# Mutations of a minibinder against translation initiation factor IF-1

The target was translation initiation factor IF-1 from Limisphaerales.

Target sequence: MPGRGQWTVDAEVIACLAPGVYRARLANGHELVAFVRGRARMNAPAWQPGDHVQVVLSAYDLSSGQIVWNQESKAL

Starting minibinder: SFDEMVNENVEGYKEQIRDFVKRSARRTGSKRKALRAGREFGRKLADIMIDILLESGEISPEQKDEVKRRLDEAEEEAIKELAQ

Here is the predicted structure of the unmutated complex.
Amino acid sequence: MPGRGQWTVDAEVIACLAPGVYRARLANGHELVAFVRGRARMNAPAWQPGDHVQVVLSAYDLSSGQIVWNQESKAL
Amino acid sequence: SFDEMVNENVEGYKEQIRDFVKRSARRTGSKRKALRAGREFGRKLADIMIDILLESGEISPEQKDEVKRRLDEAEEEAIKELAQ
């Protein structure tokens, strides 16, 4: 939710540091560690350098953020 | 509101500076060096936060200077607090 000290931003994957853990870069050049939360890792894609991910950042820590992605494709 | 949003970001900003300075002081063994590095870190962090806030639409270009001023004041406050 905008205005609550958290944002979802687009980041480009630069490197895979470990399973579910990536170095990523924002459009403004800021680099951070983008990670998948523990159990969600089982269903997470394996992103490659050059891919884009959505990362939730907090005003309290811009050095890392949780990757969020659309895991669902709901047919009506 | 704008003020509530900015205050939340200012508090996060200050906490990041405090954490950075404390870690730097432990690593280097020098409070003076840690405070100097903390000011430099804060300047870079403020620019990054403003860019994020502008890109996300949380602030307008017209509000940029006011937010920068508040972040600058917060940086000085955090550094003074840690220096005592």

All structures, and the effects of all mutations, were computational predictions rather than measurements.

## 1. I48→T

In the starting binder, I48 on helix 2 packed against target H30. Its replacement with threonine was predicted to improve binding, and the mutant became the parent sequence, the best design so far and the basis for further mutation. T48 kept the contact with H30 and also reached target L62, while binder D51 gained a hydrogen bond to target N28. A smaller, partly polar side chain may have fitted better beside the polar N28 and H30.

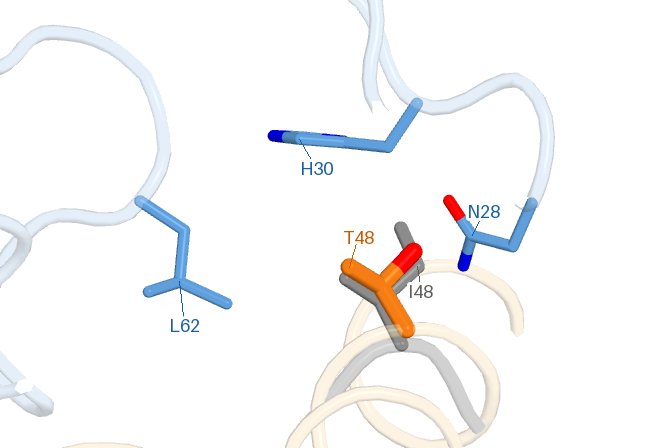
Binder I48→T beside target N28, H30 and L62, with the old side chain in gray, the new one in orange and target residues in blue. Throughout, dashed lines are the polar contacts of just the one model drawn; the text counts only contacts that most of the models share.

## 2. E15→V

Binder E15, on helix 1, lay against target Y60. The valine mutant outperformed the parent sequence in silico and replaced it. V15 packed on the same tyrosine, so the gain probably came from the character of the contact: a compact, uncharged side chain can cover an aromatic ring without the cost of stripping water from a carboxylate.

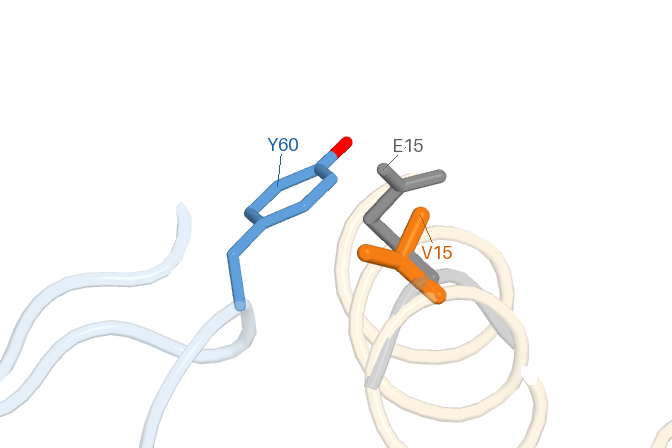
Binder E15→V next to target Y60.

## 3. Y13→M + T48→Y + I52→M + S56→L

On helix 1 of the binder, Y13 grazed target A59. On helix 2, T48 hydrogen-bonded to target N28 and packed on H30 and L62, I52 contacted target W7, V9, L26 and L62, and S56 lay at the edge of W7. Together, the mutations were predicted to impair binding severely and were discarded. The mutant could not be placed reliably on the target, leaving its contacts unknown. Crowding by tyrosine at position 48 or a poorer fit at position 52 was plausible, but no single mutation could be blamed.

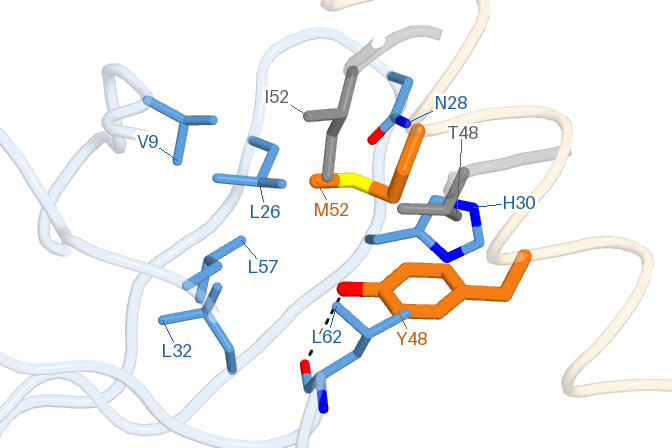
Binder I52→M and T48→Y among target V9, L26, N28, H30 and L62.

## 4. E4→D

Binder E4, near the start of helix 1, had no persistent contact with the target. Shortening it to aspartate left predicted binding essentially unchanged, and the parent sequence was kept. D4 did not engage the target either, consistent with a peripheral position.

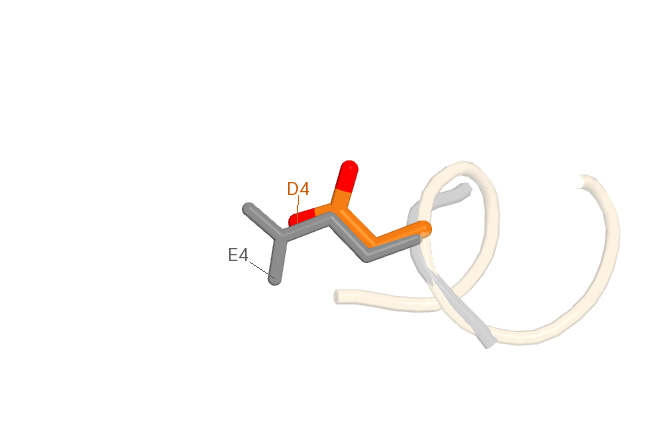
Binder E4→D, with no target residue near enough to be shown.

## 5. L45→E

L45, on binder helix 2, packed against target L62. With glutamate here, the mutant was expected to be a weaker binder and was not retained. E45 still touched L62, but leucine offers a carboxylate neither a countercharge nor a side-chain hydrogen bond, which likely made the pairing unfavorable.

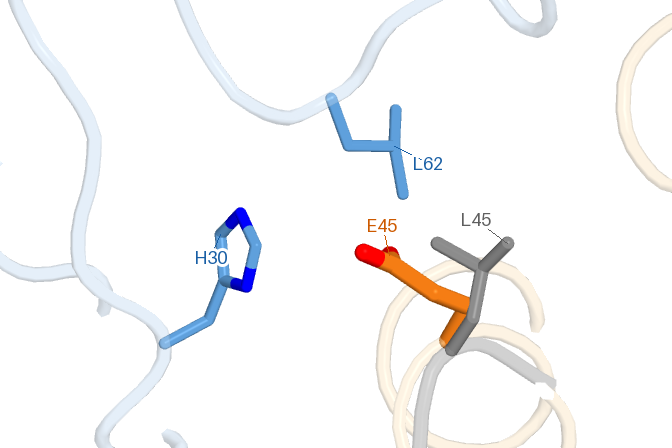
Binder L45→E near target H30 and L62.

## 6. L45→I

The same binder leucine, in contact with target L62, was next changed to isoleucine. This mutation was predicted to improve binding and entered the parent sequence. I45 also packed on L62, so the contacts alone did not explain the gain. Isoleucine preserved the hydrophobic character that glutamate had removed, and its branch closer to the backbone may have given a better fit.

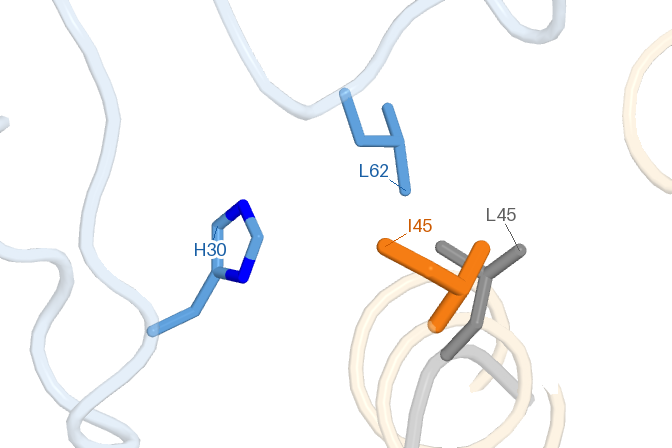
Binder L45→I near target H30 and L62.

## 7. K33→R

Binder K33, early in helix 2, made no lasting contact with the target. The arginine mutant performed about as well as the parent sequence in silico and was not adopted. R33 likewise stayed clear of the interface, as suited a neutral exchange of one positive residue for another. Binder E8 lost its packing on target R4, with no evident cost.

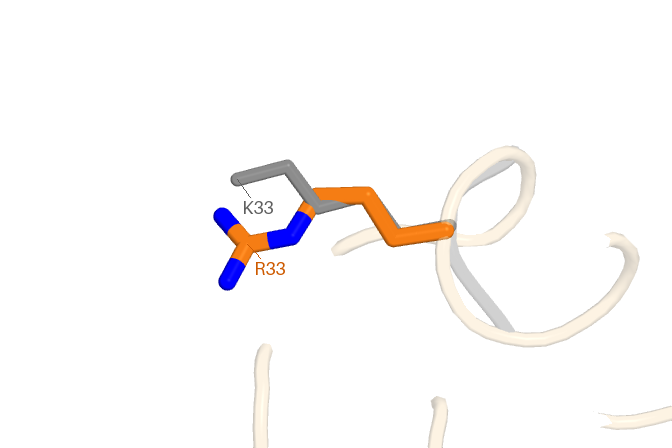
Binder K33→R, with no target residue within drawing range.

## 8. E8→W + N9→M + G12→Y + I45→Y

Binder E8 packed on target R4 and Y60 and hydrogen-bonded to the latter. Further along helix 1, N9 rested on target W7 and G12 lightly touched target A59 and Y60, while I45 on helix 2 met target L62. The combined mutant was expected to be a far weaker binder, so the parent sequence stood. No dependable model of the complex emerged. Every replacement added bulk, most strikingly tyrosine for glycine, and may have held the helices away from the target, although the individual effects were not separated.

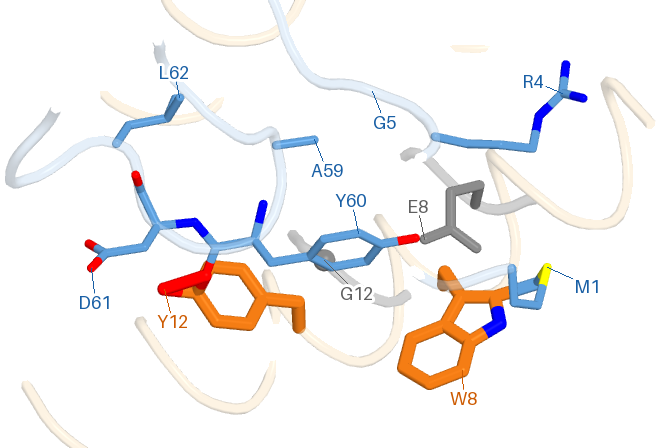
Binder G12→Y and E8→W near target R4, G5, A59, Y60, D61 and L62.

## 9. I52→V

Binder I52, on helix 2, contacted the hydrophobic target residues W7, V9 and L62. Valine is only one methylene group smaller, yet the mutant underperformed in silico by a wide margin and was dropped. V52 retained W7 and V9 but no longer reached L62, and binder loop residue E58 lost its hydrogen bond to W7. The full length of isoleucine was apparently needed to span this patch, and shortening it may have loosened the neighboring interface.

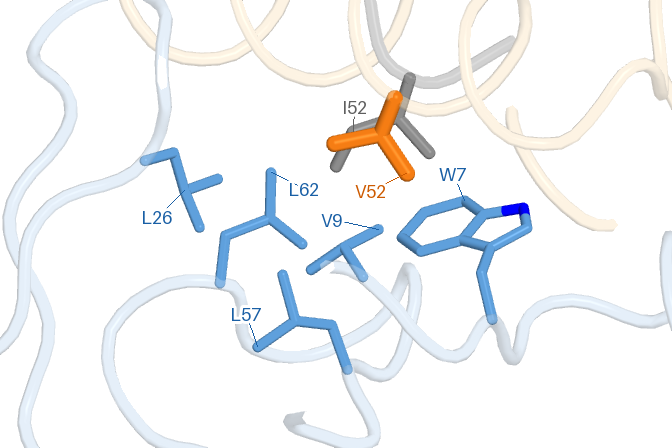
Binder I52→V among target W7, V9, L26, L57 and L62.

## 10. S56→V

S56, at the end of binder helix 2, only brushed target W7. Valine had no appreciable effect on predicted binding, and the parent sequence kept its serine. V56 packed on W7 and binder I52 regained target L26, but binder N9 lost contact with W7. These shifts may have offset one another.

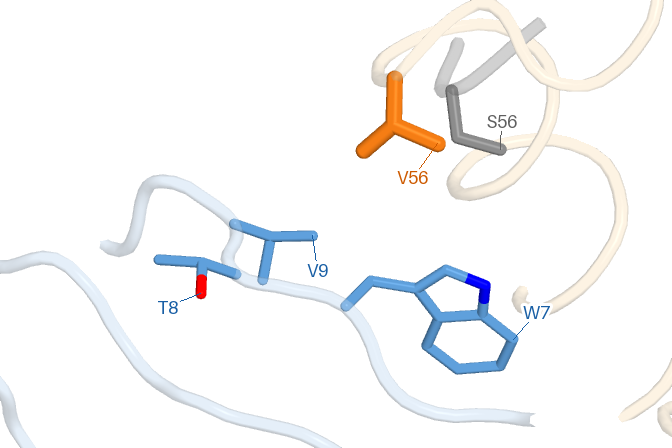
Binder S56→V beside target W7, T8 and V9.

## 11. E11→H

Binder E11, on helix 1, made marginal contact with target Y60. The histidine mutant was expected to bind about as well as the parent sequence and was set aside. H11 packed on Y60, but the hydrogen bond from binder E8 to Y60 disappeared, as did the contact of binder I52 with target V9. Any benefit from the new ring contact was perhaps canceled by these losses.

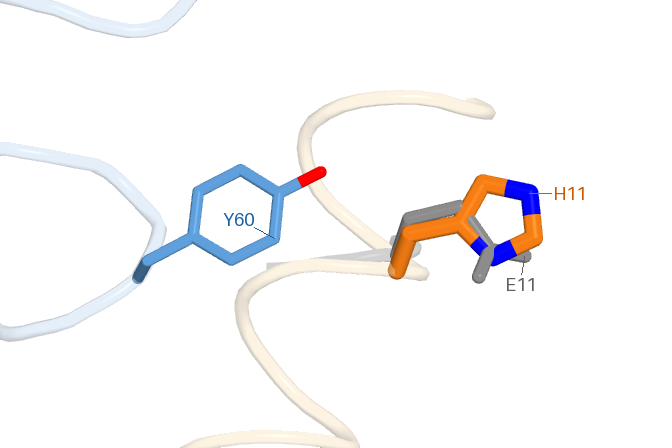
Binder E11→H next to target Y60.

## 12. E4→R + E8→L + F41→I + I52→Y

On binder helix 1, E4 skimmed target R4, and E8 packed on target R4 and Y60 while hydrogen-bonding to Y60. On helix 2, F41 lightly touched target S63, and I52 contacted target W7, V9 and L62. A large impairment of binding was predicted for this combination, and it was rejected. Its position on the target was too uncertain to assign contacts. Tyrosine may have been too bulky for position 52, already shown to be sensitive, but leucine at position 8 could not have kept the hydrogen bond either, and the causes remained unresolved.

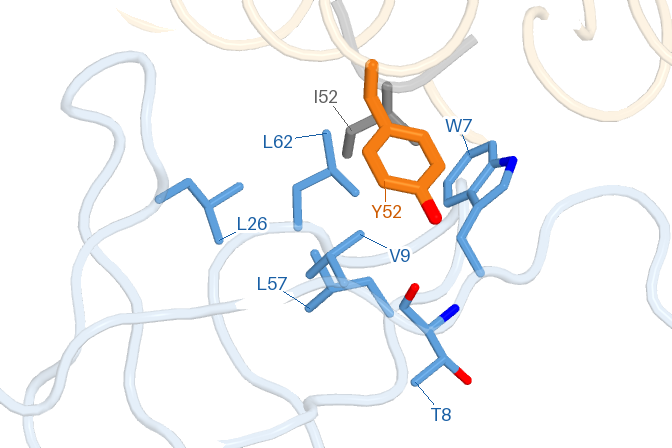
Binder I52→Y, overlaid on the pose of the parent sequence, among target W7, V9, L26, L57 and L62.

## 13. F41→L

Binder F41, on helix 2, had only a glancing contact with target S63. The leucine mutant underperformed in silico, and phenylalanine was retained. L41 had no consistent target contact, and binder I45 and I52 both lost their packing on target L62. The aromatic ring may therefore have acted indirectly, supporting the arrangement of the helices that brought those residues onto L62.

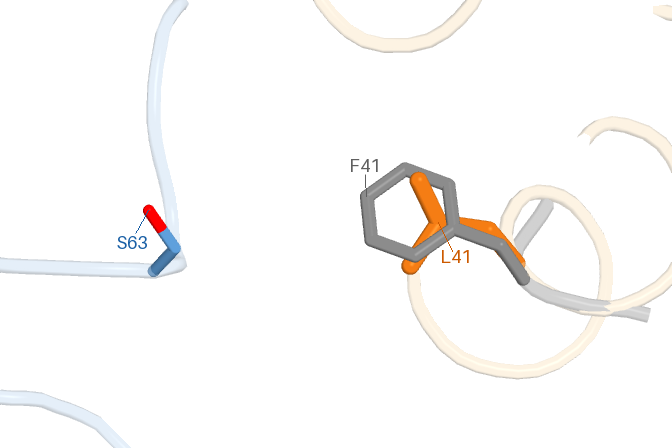
Binder F41→L near target S63.

## 14. E4→K

Binder E4 lay just within reach of target R4. Reversing its charge with lysine was predicted neither to improve nor to impair binding appreciably, and the parent sequence was unchanged. K4 made no persistent target contact, and binder E8 lost both its packing on R4 and its hydrogen bond to target Y60. These polar interactions at the rim seemed to contribute little.

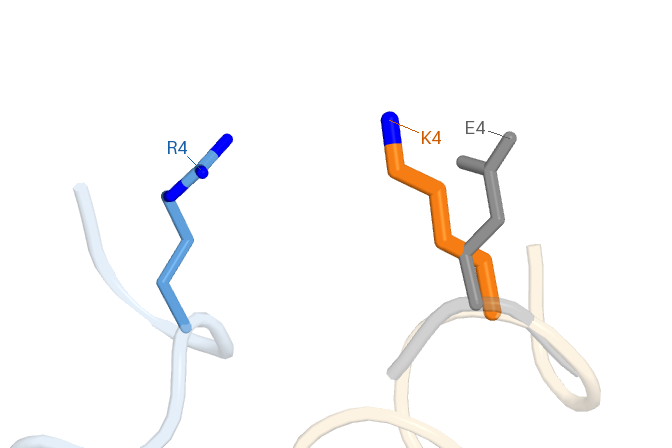
Binder E4→K near target R4.

## 15. S24→E + L53→M + S56→V + D72→R

On binder helix 2, L53 packed on target W7 and S56 grazed it, whereas S24 on helix 1 and D72 on helix 3 had no steady contact with the target. The mutant was expected to be a stronger binder, and all four mutations passed into the parent sequence. M53 and V56 both packed on W7, binder M49 now joined them, and binder I52 gained target L26. E24 and R72 remained away from the interface. Fuller hydrophobic enclosure of W7 was a plausible explanation. However, S56→V had been neutral alone and the others were not tested singly, so the gain could be credited only to the set.

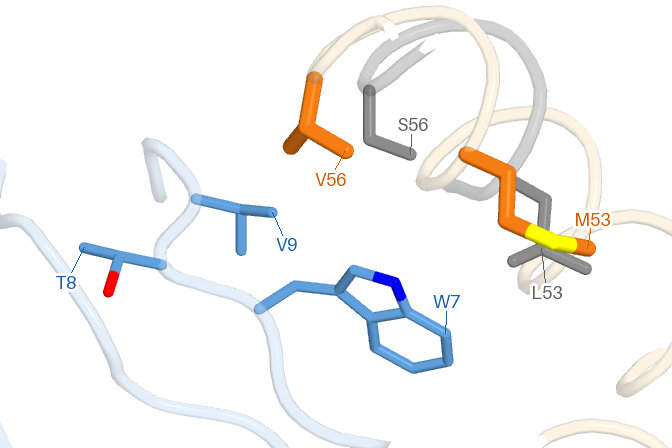
Binder S56→V and L53→M beside target W7, T8 and V9.

## 16. E11→D

In the new parent sequence, binder E11 still made only slight contact with target Y60. Aspartate gave comparable performance in silico and was not carried forward. D11 remained at the edge of Y60, and binder Q16 added packing on target A59 without evident benefit. As with histidine, the result suggested a tolerant position.

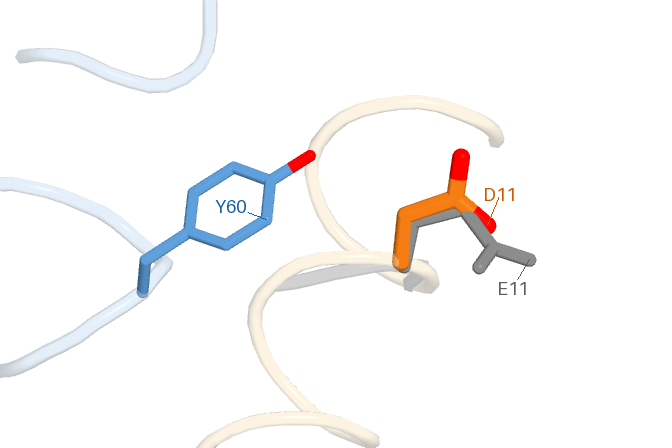
Binder E11→D next to target Y60.

## 17. V15→T

Binder V15 packed against target Y60. With threonine in its place, predicted binding stayed about level, and valine was kept. T15 maintained the contact, and binder Q16 again picked up target A59. Threonine resembles valine in shape but carries a hydroxyl group, suggesting that a compact, uncharged side chain mattered more here than strict hydrophobicity.

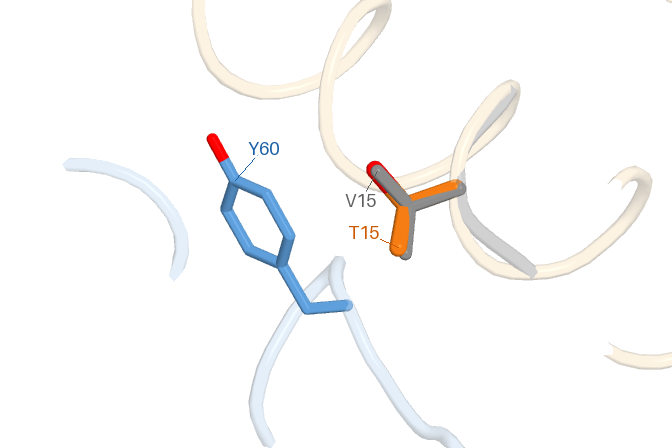
Binder V15→T next to target Y60.

## 18. E4→D

Binder E4 now packed on target R4 and formed a salt bridge with it. Aspartate, retested in this setting, was again predicted to make little difference to binding and was not adopted. The shorter D4 lost the salt bridge and scarcely reached R4. An exposed ion pair competes with water, which may explain why this one was dispensable.

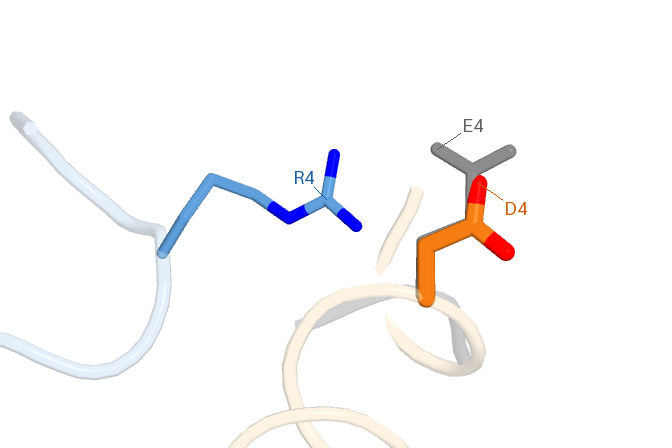
Binder E4→D near target R4.

## Final design and requirements of the target

The best design overall was mutant 15, which carried E15→V + S24→E + L45→I + I48→T + L53→M + S56→V + D72→R. It was expected to be a far stronger binder than the starting design, and its interface was predicted with confidence.

Final minibinder: SFDEMVNENVEGYKVQIRDFVKREARRTGSKRKALRAGREFGRKIADTMIDIMLEVGEISPEQKDEVKRRLREAEEEAIKELAQ

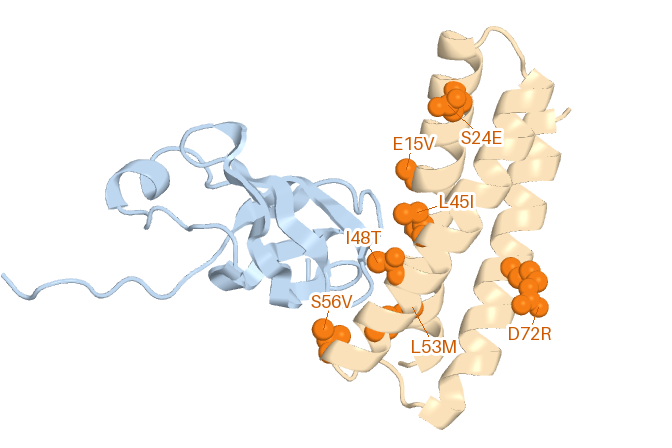
The final complex, with the target in pale blue, the binder in pale orange and side chains that differ from the start as orange spheres.

The predictions favored close hydrophobic packing by binder helix 2 on target W7, V9, L26 and L62. Isoleucine at binder position 52 spanned this patch, and isoleucine at position 45 suited L62 better than leucine did. Binder M49, M53 and V56 surrounded target W7, with N9 alongside and E58 providing a hydrogen bond, although their separate contributions were not established. Phenylalanine was preferred to leucine at binder position 41, probably as structural support.

Beside this patch, the predictions favored small, partly polar threonine at binder position 48, which packed on target H30 and L62 and, like binder D51, hydrogen-bonded to target N28. Target Y60 was best served by a compact, uncharged residue at binder position 15, either valine or threonine. Binder Q16 hydrogen-bonded to the backbone of target A59 and L62 in both the starting and final designs but was never varied. Binder positions 4, 11 and 33 tolerated the single substitutions tried, and the salt bridge to target R4 offered little.

The predictions argued against shortening binder I52, placing a negative charge against target L62, or making several simultaneous interface mutations that included bulky aromatic residues.